User: The target is an inhibitor I9 domain-containing protein from Rhizoctonia solani.

Target sequence: MAICIVMFKSDTTKDQMADYLNHVQENGATIKHFYESIKGVALEMDSCEASFVKDPIVESIEPDGTVSTSSKFRF

Starting nanobody, numbered sequentially along the chain: QVQLVETGGGLVQPGGSLRLSCTASGFTFSKYNMNWVRQAPGKGLEWLSGINYKGDITSYADSVKGRFTISRDNAKNTLYLQMNSLQPDDTAVYFCARDLFAFQPEISDSMDYWGQGTQVTVSS

Advisor: Every structure and every effect on binding described here comes from computation rather than measurement.

User: The first candidate gives the binder proline in place of both Asn33 and Asp109, leucine in place of Gln104 and glycine in place of Ser110. What happens?

Advisor: Asn33 grazes target Asn22 and Gln25, Gln104 grazes target Ile31, and the others have no stable contact. Predicted binding is essentially unchanged, so the starting design stays. The new residues at most brush the target, which may explain why.

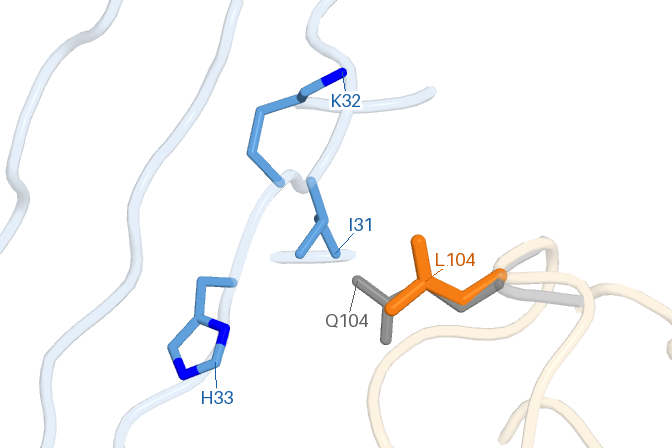
Leucine in place of binder Gln104, with the old side chain gray, the new one orange, and target Ile31, Lys32 and His33 blue. These views use one predicted model apiece and draw its polar contacts as dashes; the text follows the consensus of the predictions, so the two can differ.

User: What about tyrosine in place of Phe101?

Advisor: This binder CDR3 residue rests against target Ile31 and Phe34. Computed binding holds level, and the substitution is not kept. Tyrosine makes the same contacts, suggesting that either ring suits this hydrophobic patch, though binder Leu100 loses its packing against target Ala18.

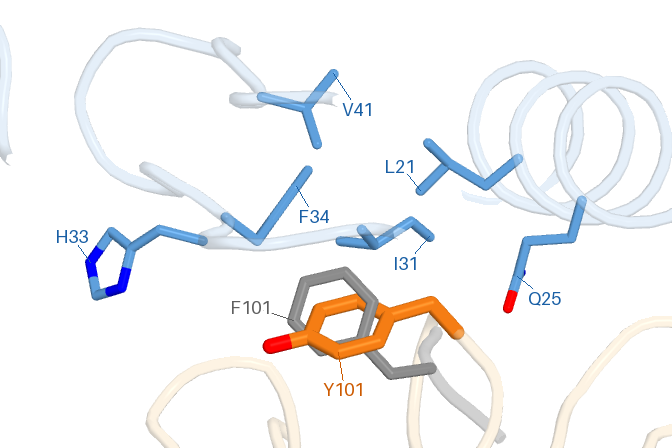
Tyrosine in place of binder Phe101, with target residues including Ile31, His33 and Phe34.

User: And leucine in place of Tyr32?

Advisor: Tyr32, in CDR1, lies against target Lys14, Asp15 and Ala18, hydrogen bonding to that aspartate's side chain and backbone. Predicted affinity decreases sharply. No reliable bound structure emerges, but leucine lacks both the ring and the hydrogen bond donor, a plausible cause.

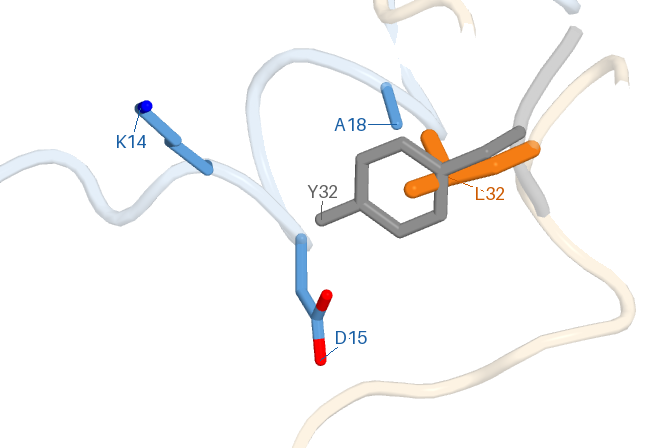
Leucine in place of binder Tyr32, beside target Lys14, Asp15 and Ala18.

User: Suppose the binder has phenylalanine in place of Asn33, asparagine in place of Tyr53, tyrosine in place of Phe101 and arginine in place of Asp112.

Advisor: Asn33 and Phe101 sit as described. Tyr53, in CDR2, contacts target Asn22 and Glu26, while Asp112, in CDR3, forms a salt bridge with target Lys14. Predicted binding is much weaker, and the binder's placement is uncertain. Arginine might repel that lysine, but no single substitution can be blamed.

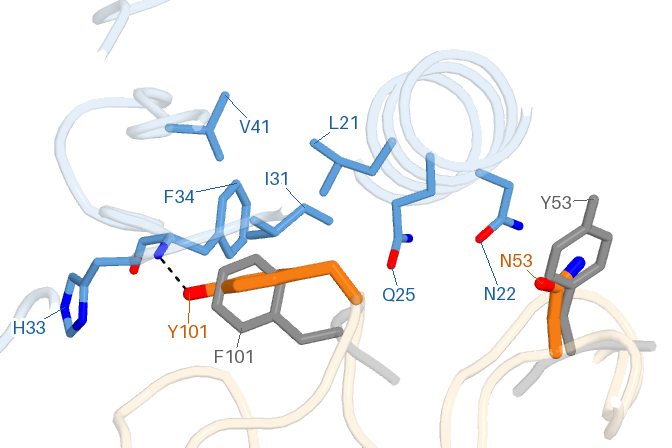
Tyrosine in place of binder Phe101 and asparagine in place of Tyr53, with target residues including Asn22, Ile31 and Phe34.

User: How does arginine in place of Leu100 fare?

Advisor: Leu100, in CDR3, nestles against target Ala18, Leu21 and Phe34. Computed binding goes down steeply, leaving no trustworthy model of the contacts. A charged group probably suits this nonpolar patch poorly.

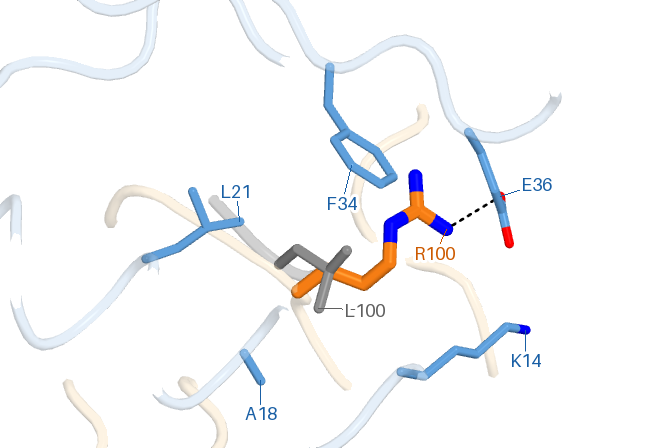
Arginine in place of binder Leu100, with target Lys14, Ala18, Leu21, Phe34 and Glu36.

User: And arginine in place of Tyr53?

Advisor: The tyrosine lies against target Asn22 and Glu26 and hydrogen bonds to the latter. Predicted affinity decreases, and the bound arrangement is unclear. Arginine could in principle pair with the glutamate, but charge apparently does not replace the ring and hydroxyl.

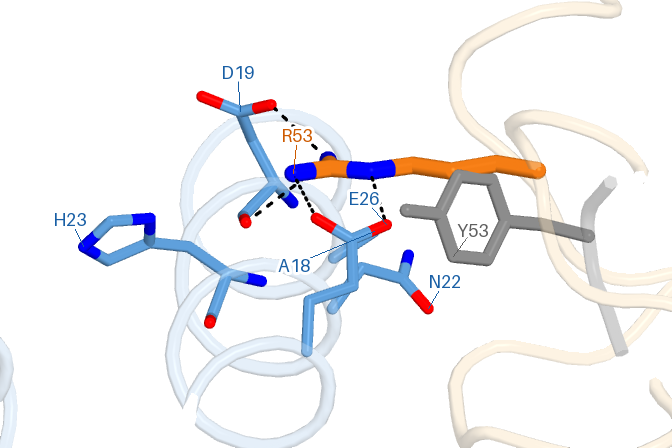
Arginine in place of binder Tyr53, with target residues including Asn22 and Glu26.

User: What about phenylalanine in place of Tyr32, asparagine in place of Ser110, leucine in place of Met111 and alanine in place of Asp112?

Advisor: Tyr32 hydrogen bonds to target Asp15, binder Asp112 pairs with target Lys14, and the other two make no lasting contact. This candidate has far weaker predicted binding and no dependable structure. Removing the hydroxyl and the negative charge could each matter, but their effects are not separated.

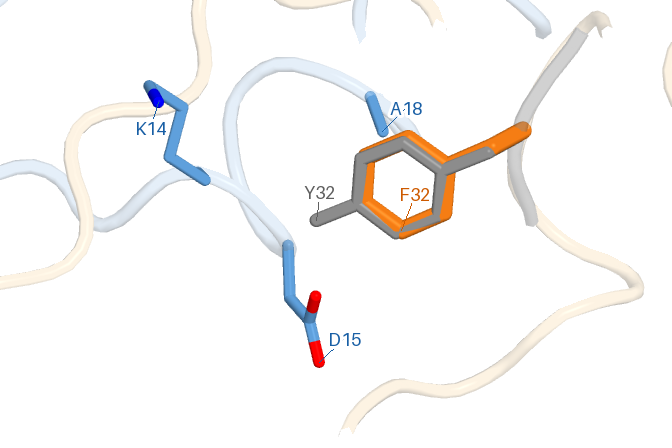
Phenylalanine in place of binder Tyr32, overlaid on the earlier design's pose beside target Lys14, Asp15 and Ala18.

User: What does leucine in place of Gln104 do alone?

Advisor: This CDR3 glutamine only brushes target Ile31. Predicted affinity stays about the same, so the starting sequence remains the best design so far. Leucine touches just as lightly, seemingly too little for its hydrophobicity to help.

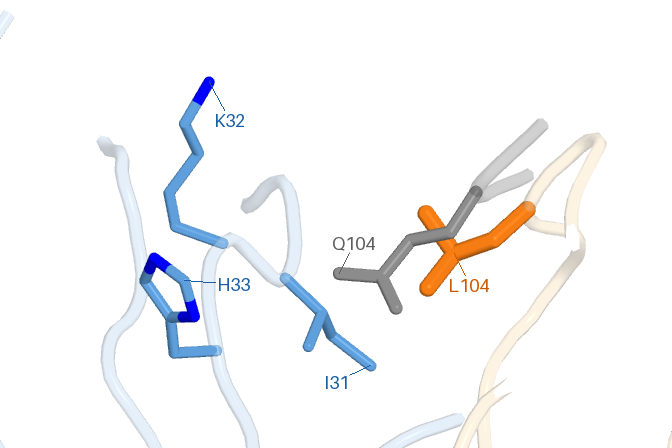
Leucine in place of binder Gln104, near target Ile31, Lys32 and His33.

User: Consider arginine in place of Thr28, alanine in place of Lys31, and glycine in place of both Ser108 and Ser110.

Advisor: In CDR1, Thr28 grazes target Asp15. Binder Lys31 lies against target Asp15 and Asp19, forming a salt bridge with the latter and a backbone hydrogen bond to target Asn22. The CDR3 serines have no stable contact. Computed binding goes up greatly, making this the best design so far, and all four substitutions carry forward.

Arg28 takes over the salt bridge and adds packing and a backbone hydrogen bond with target Asp15. Binder Ala31 keeps the bond to target Asn22, and the glycines hold no steady contact. The arginine's fit to this acidic stretch of helix is a plausible explanation, though it is not tested alone.

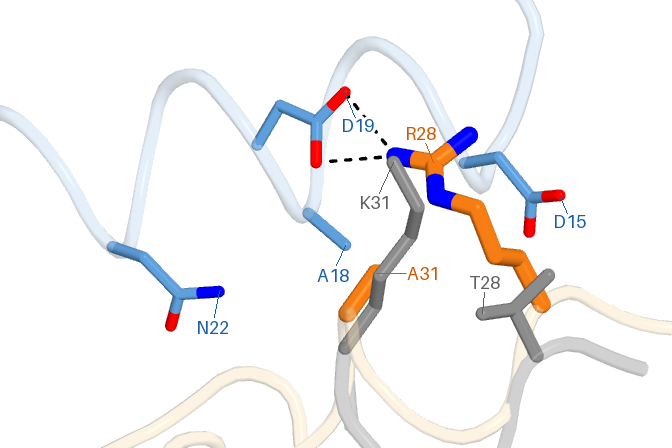
Alanine in place of binder Lys31 and arginine in place of Thr28, with target Asp15, Ala18, Asp19 and Asn22.

User: On that design, what about threonine in place of Asp56?

Advisor: Asp56, in CDR2, has no persistent contact with the target. Predicted affinity increases, and the substitution is kept. Threonine makes none either, but binder Ala102 gains packing against target Gln25. The effect appears indirect, and the contacts do not show how it arises.

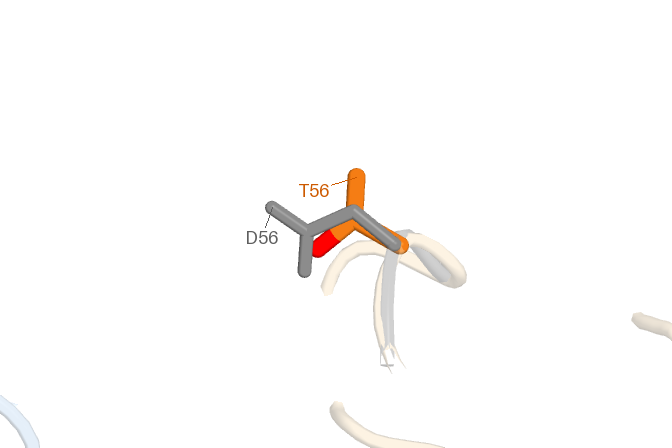
Threonine in place of binder Asp56, with no target residue close enough to draw.

User: How about phenylalanine in place of Tyr53, isoleucine in place of Leu100, and glutamate in place of both Phe103 and Asp109?

Advisor: Tyr53 hydrogen bonds to target Glu26. Binder Leu100 now touches target Lys14 as well as its nonpolar patch, Phe103 rests on target Gln25, and Asp109 skims target His33 and Phe34. Predicted binding is far weaker, with no reliable placement. The missing hydroxyl, altered branching and exchange of a ring for a charge could all contribute.

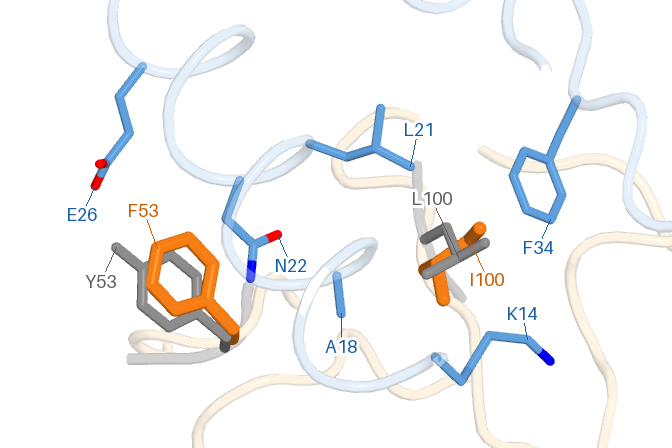
Isoleucine in place of binder Leu100 and phenylalanine in place of Tyr53, with target residues including Leu21, Glu26 and Phe34.

User: And lysine in place of Leu100?

Advisor: The leucine contacts target Lys14, Ala18, Leu21 and Phe34, and its backbone hydrogen bonds to target Gln25. There is a large decrease in predicted affinity, and the new contacts are uncertain. As with arginine, a positive charge is probably unwelcome on a hydrophobic surface beside a target lysine.

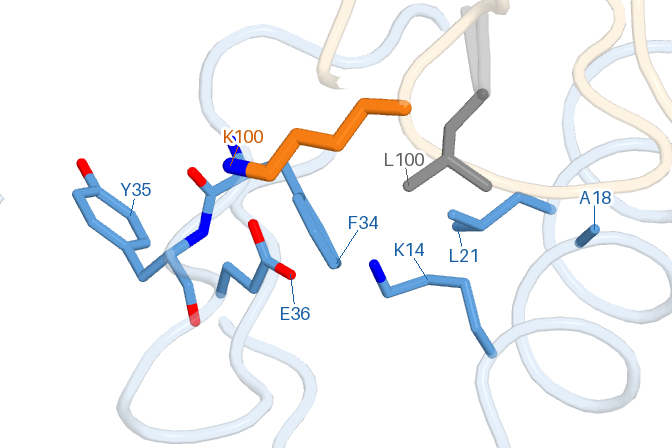
Lysine in place of binder Leu100, overlaid on the earlier design's pose, with target residues including Lys14, Leu21 and Phe34.

User: What follows from glutamate in place of Phe27, phenylalanine in place of Leu100, and glutamine in place of both Ala102 and Asp112?

Advisor: Phe27 grazes target Asp15, and binder Leu100 fills its patch. Ala102 has packing and a backbone hydrogen bond with target Gln25, while Asp112 pairs with target Lys14. Computed binding goes down a long way.

Glu27 puts a like charge near target Asp15. Binder Phe100 reaches target Met17, but both it and Gln102 lose their backbone bonds to target Gln25. Binder Gln112 trades the salt bridge for a hydrogen bond to target Glu36, and binder Tyr32 and Asn33 also lose contacts. Any of these could contribute.

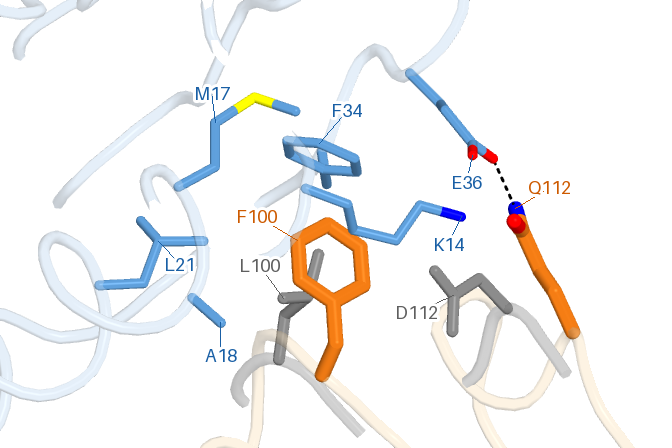
Phenylalanine in place of binder Leu100 and glutamine in place of Asp112, with target residues including Lys14, Met17 and Glu36.

User: What about methionine in place of Leu100?

Advisor: The leucine again starts on the patch around target Leu21 and Phe34. Predicted binding becomes much weaker. Methionine reaches target Met17 but loses target Leu21 and the backbone bond to Gln25. Binder Tyr32 loses some packing, and binder Asn33 and Gln104 lose hydrogen bonds. Shape therefore seems to matter here as well as hydrophobicity.

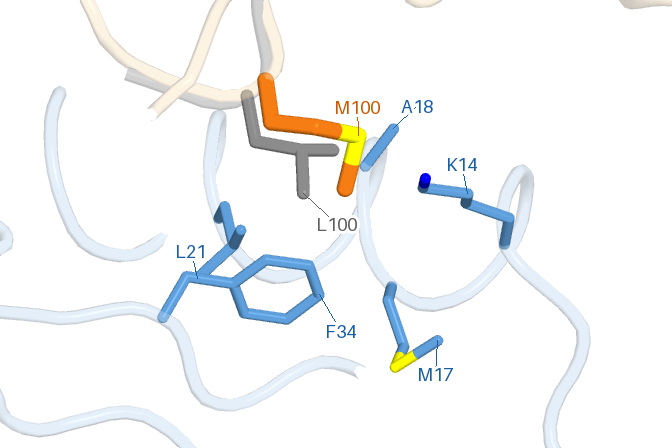
Methionine in place of binder Leu100, with target Lys14, Met17, Ala18, Leu21 and Phe34.

User: And tryptophan in place of Tyr32?

Advisor: The tyrosine lies against target Lys14, Asp15 and Ala18, hydrogen bonding to the backbone of the first two and the aspartate's side chain. Predicted binding is stronger, and this becomes the best design so far.

Trp32 rests against target Lys14 and Ala18 and still hydrogen bonds to Asp15. The backbone bonds disappear, as do binder Lys54's salt bridge with target Glu26 and binder Leu100's packing against target Lys14. The contacts alone do not explain the gain, but a broader ring that still donates a hydrogen bond may cover the helix better.

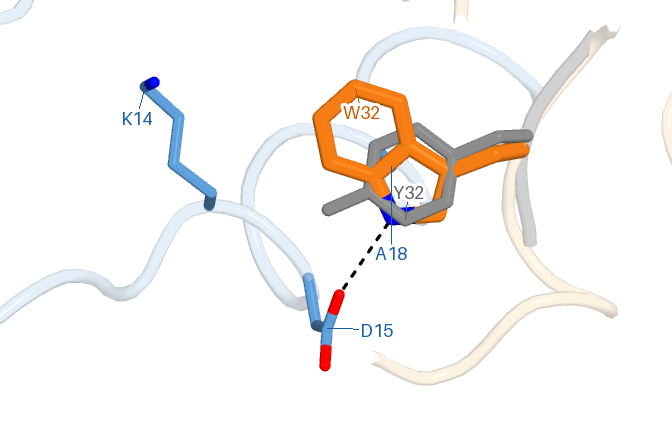
Tryptophan in place of binder Tyr32, beside target Lys14, Asp15 and Ala18.

User: How does arginine in place of Phe27 fare?

Advisor: This CDR1 residue only skims target Asp15. Predicted affinity decreases greatly. Arg27 finds no stable partner, binder Arg28 and Trp32 lose their hydrogen bonds to target Asp15, and the tryptophan comes off target Lys14. The phenylalanine may support the loop shape that positions those neighbors.

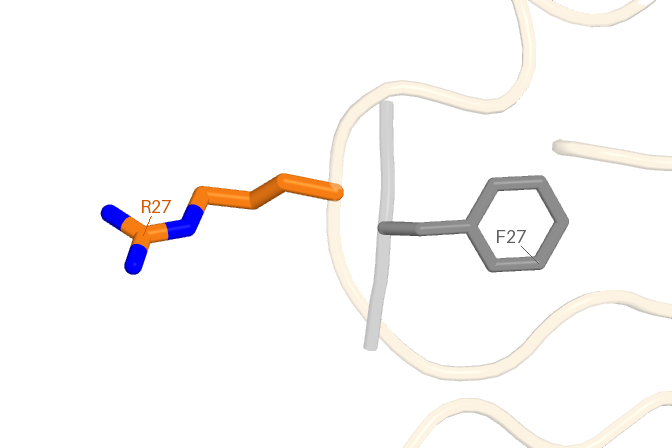
Arginine in place of binder Phe27, with the old binder overlaid on the new pose and no target residue close enough to draw.

User: What about isoleucine in place of Tyr53?

Advisor: The tyrosine still spans target Asn22 and Glu26, hydrogen bonding to the glutamate. Computed binding goes down sharply. Isoleucine touches only the asparagine, and binder Phe103 loses its packing against target Gln25. A short, nonpolar side chain probably cannot replace tyrosine's reach and hydroxyl.

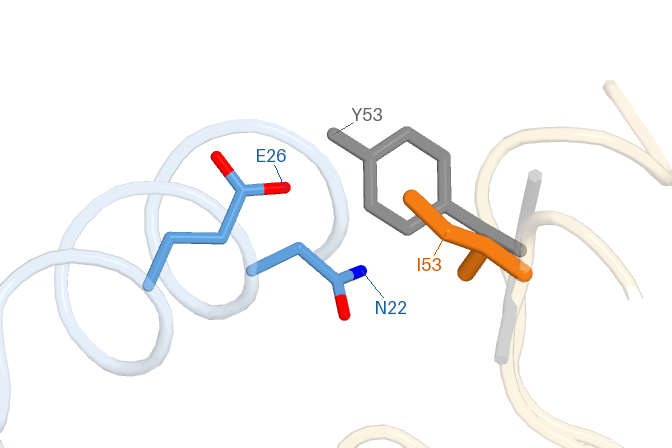
Isoleucine in place of binder Tyr53, beside target Asn22 and Glu26.

User: Which design is best overall?

Advisor: It is the candidate that adds Trp32 to Arg28, Ala31, Thr56, Gly108 and Gly110. Its predicted binding is far stronger than the starting design's, and its interface is modelled with confidence.

Its sequence is: QVQLVETGGGLVQPGGSLRLSCTASGFRFSAWNMNWVRQAPGKGLEWLSGINYKGTITSYADSVKGRFTISRDNAKNTLYLQMNSLQPDDTAVYFCARDLFAFQPEIGDGMDYWGQGTQVTVSS

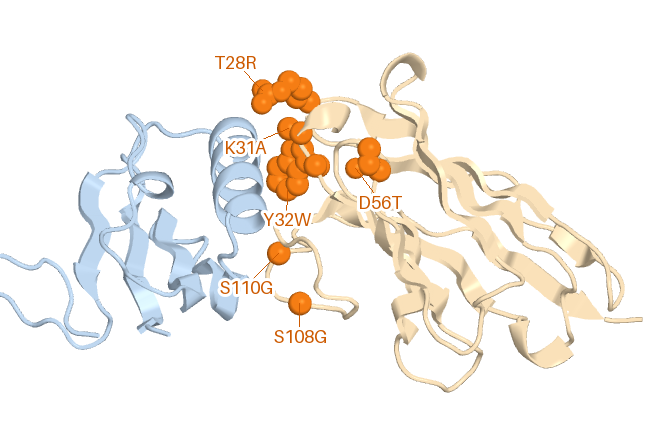
The whole final complex, with the target pale blue, the binder pale orange, and side chains that differ from the start as orange spheres.

User: What does this target want from a binder?

Advisor: The predictions favor leucine at binder position 100, against target Ala18, Leu21 and Phe34, and phenylalanine or tyrosine at 101, against target Ile31 and Phe34. They also favor aromatic hydrogen bond donors along the target's helix: tryptophan, ahead of tyrosine, at binder position 32 for target Asp15, and tyrosine at 53 for target Glu26.

The best model pairs binder Arg28 with target Asp19 and binder Asp112 with target Lys14, although neither position is varied alone. Hydrogen bonds to target Asn22, Gln25 and the backbone of Ile31 complete the interface. Binder Phe27 and Thr56 appear to help indirectly.

The predictions argue against positive charge or even methionine at binder position 100, leucine at 32, isoleucine or arginine at 53, and arginine at 27, where a residue that hardly meets the target still seems to matter to the loop that does.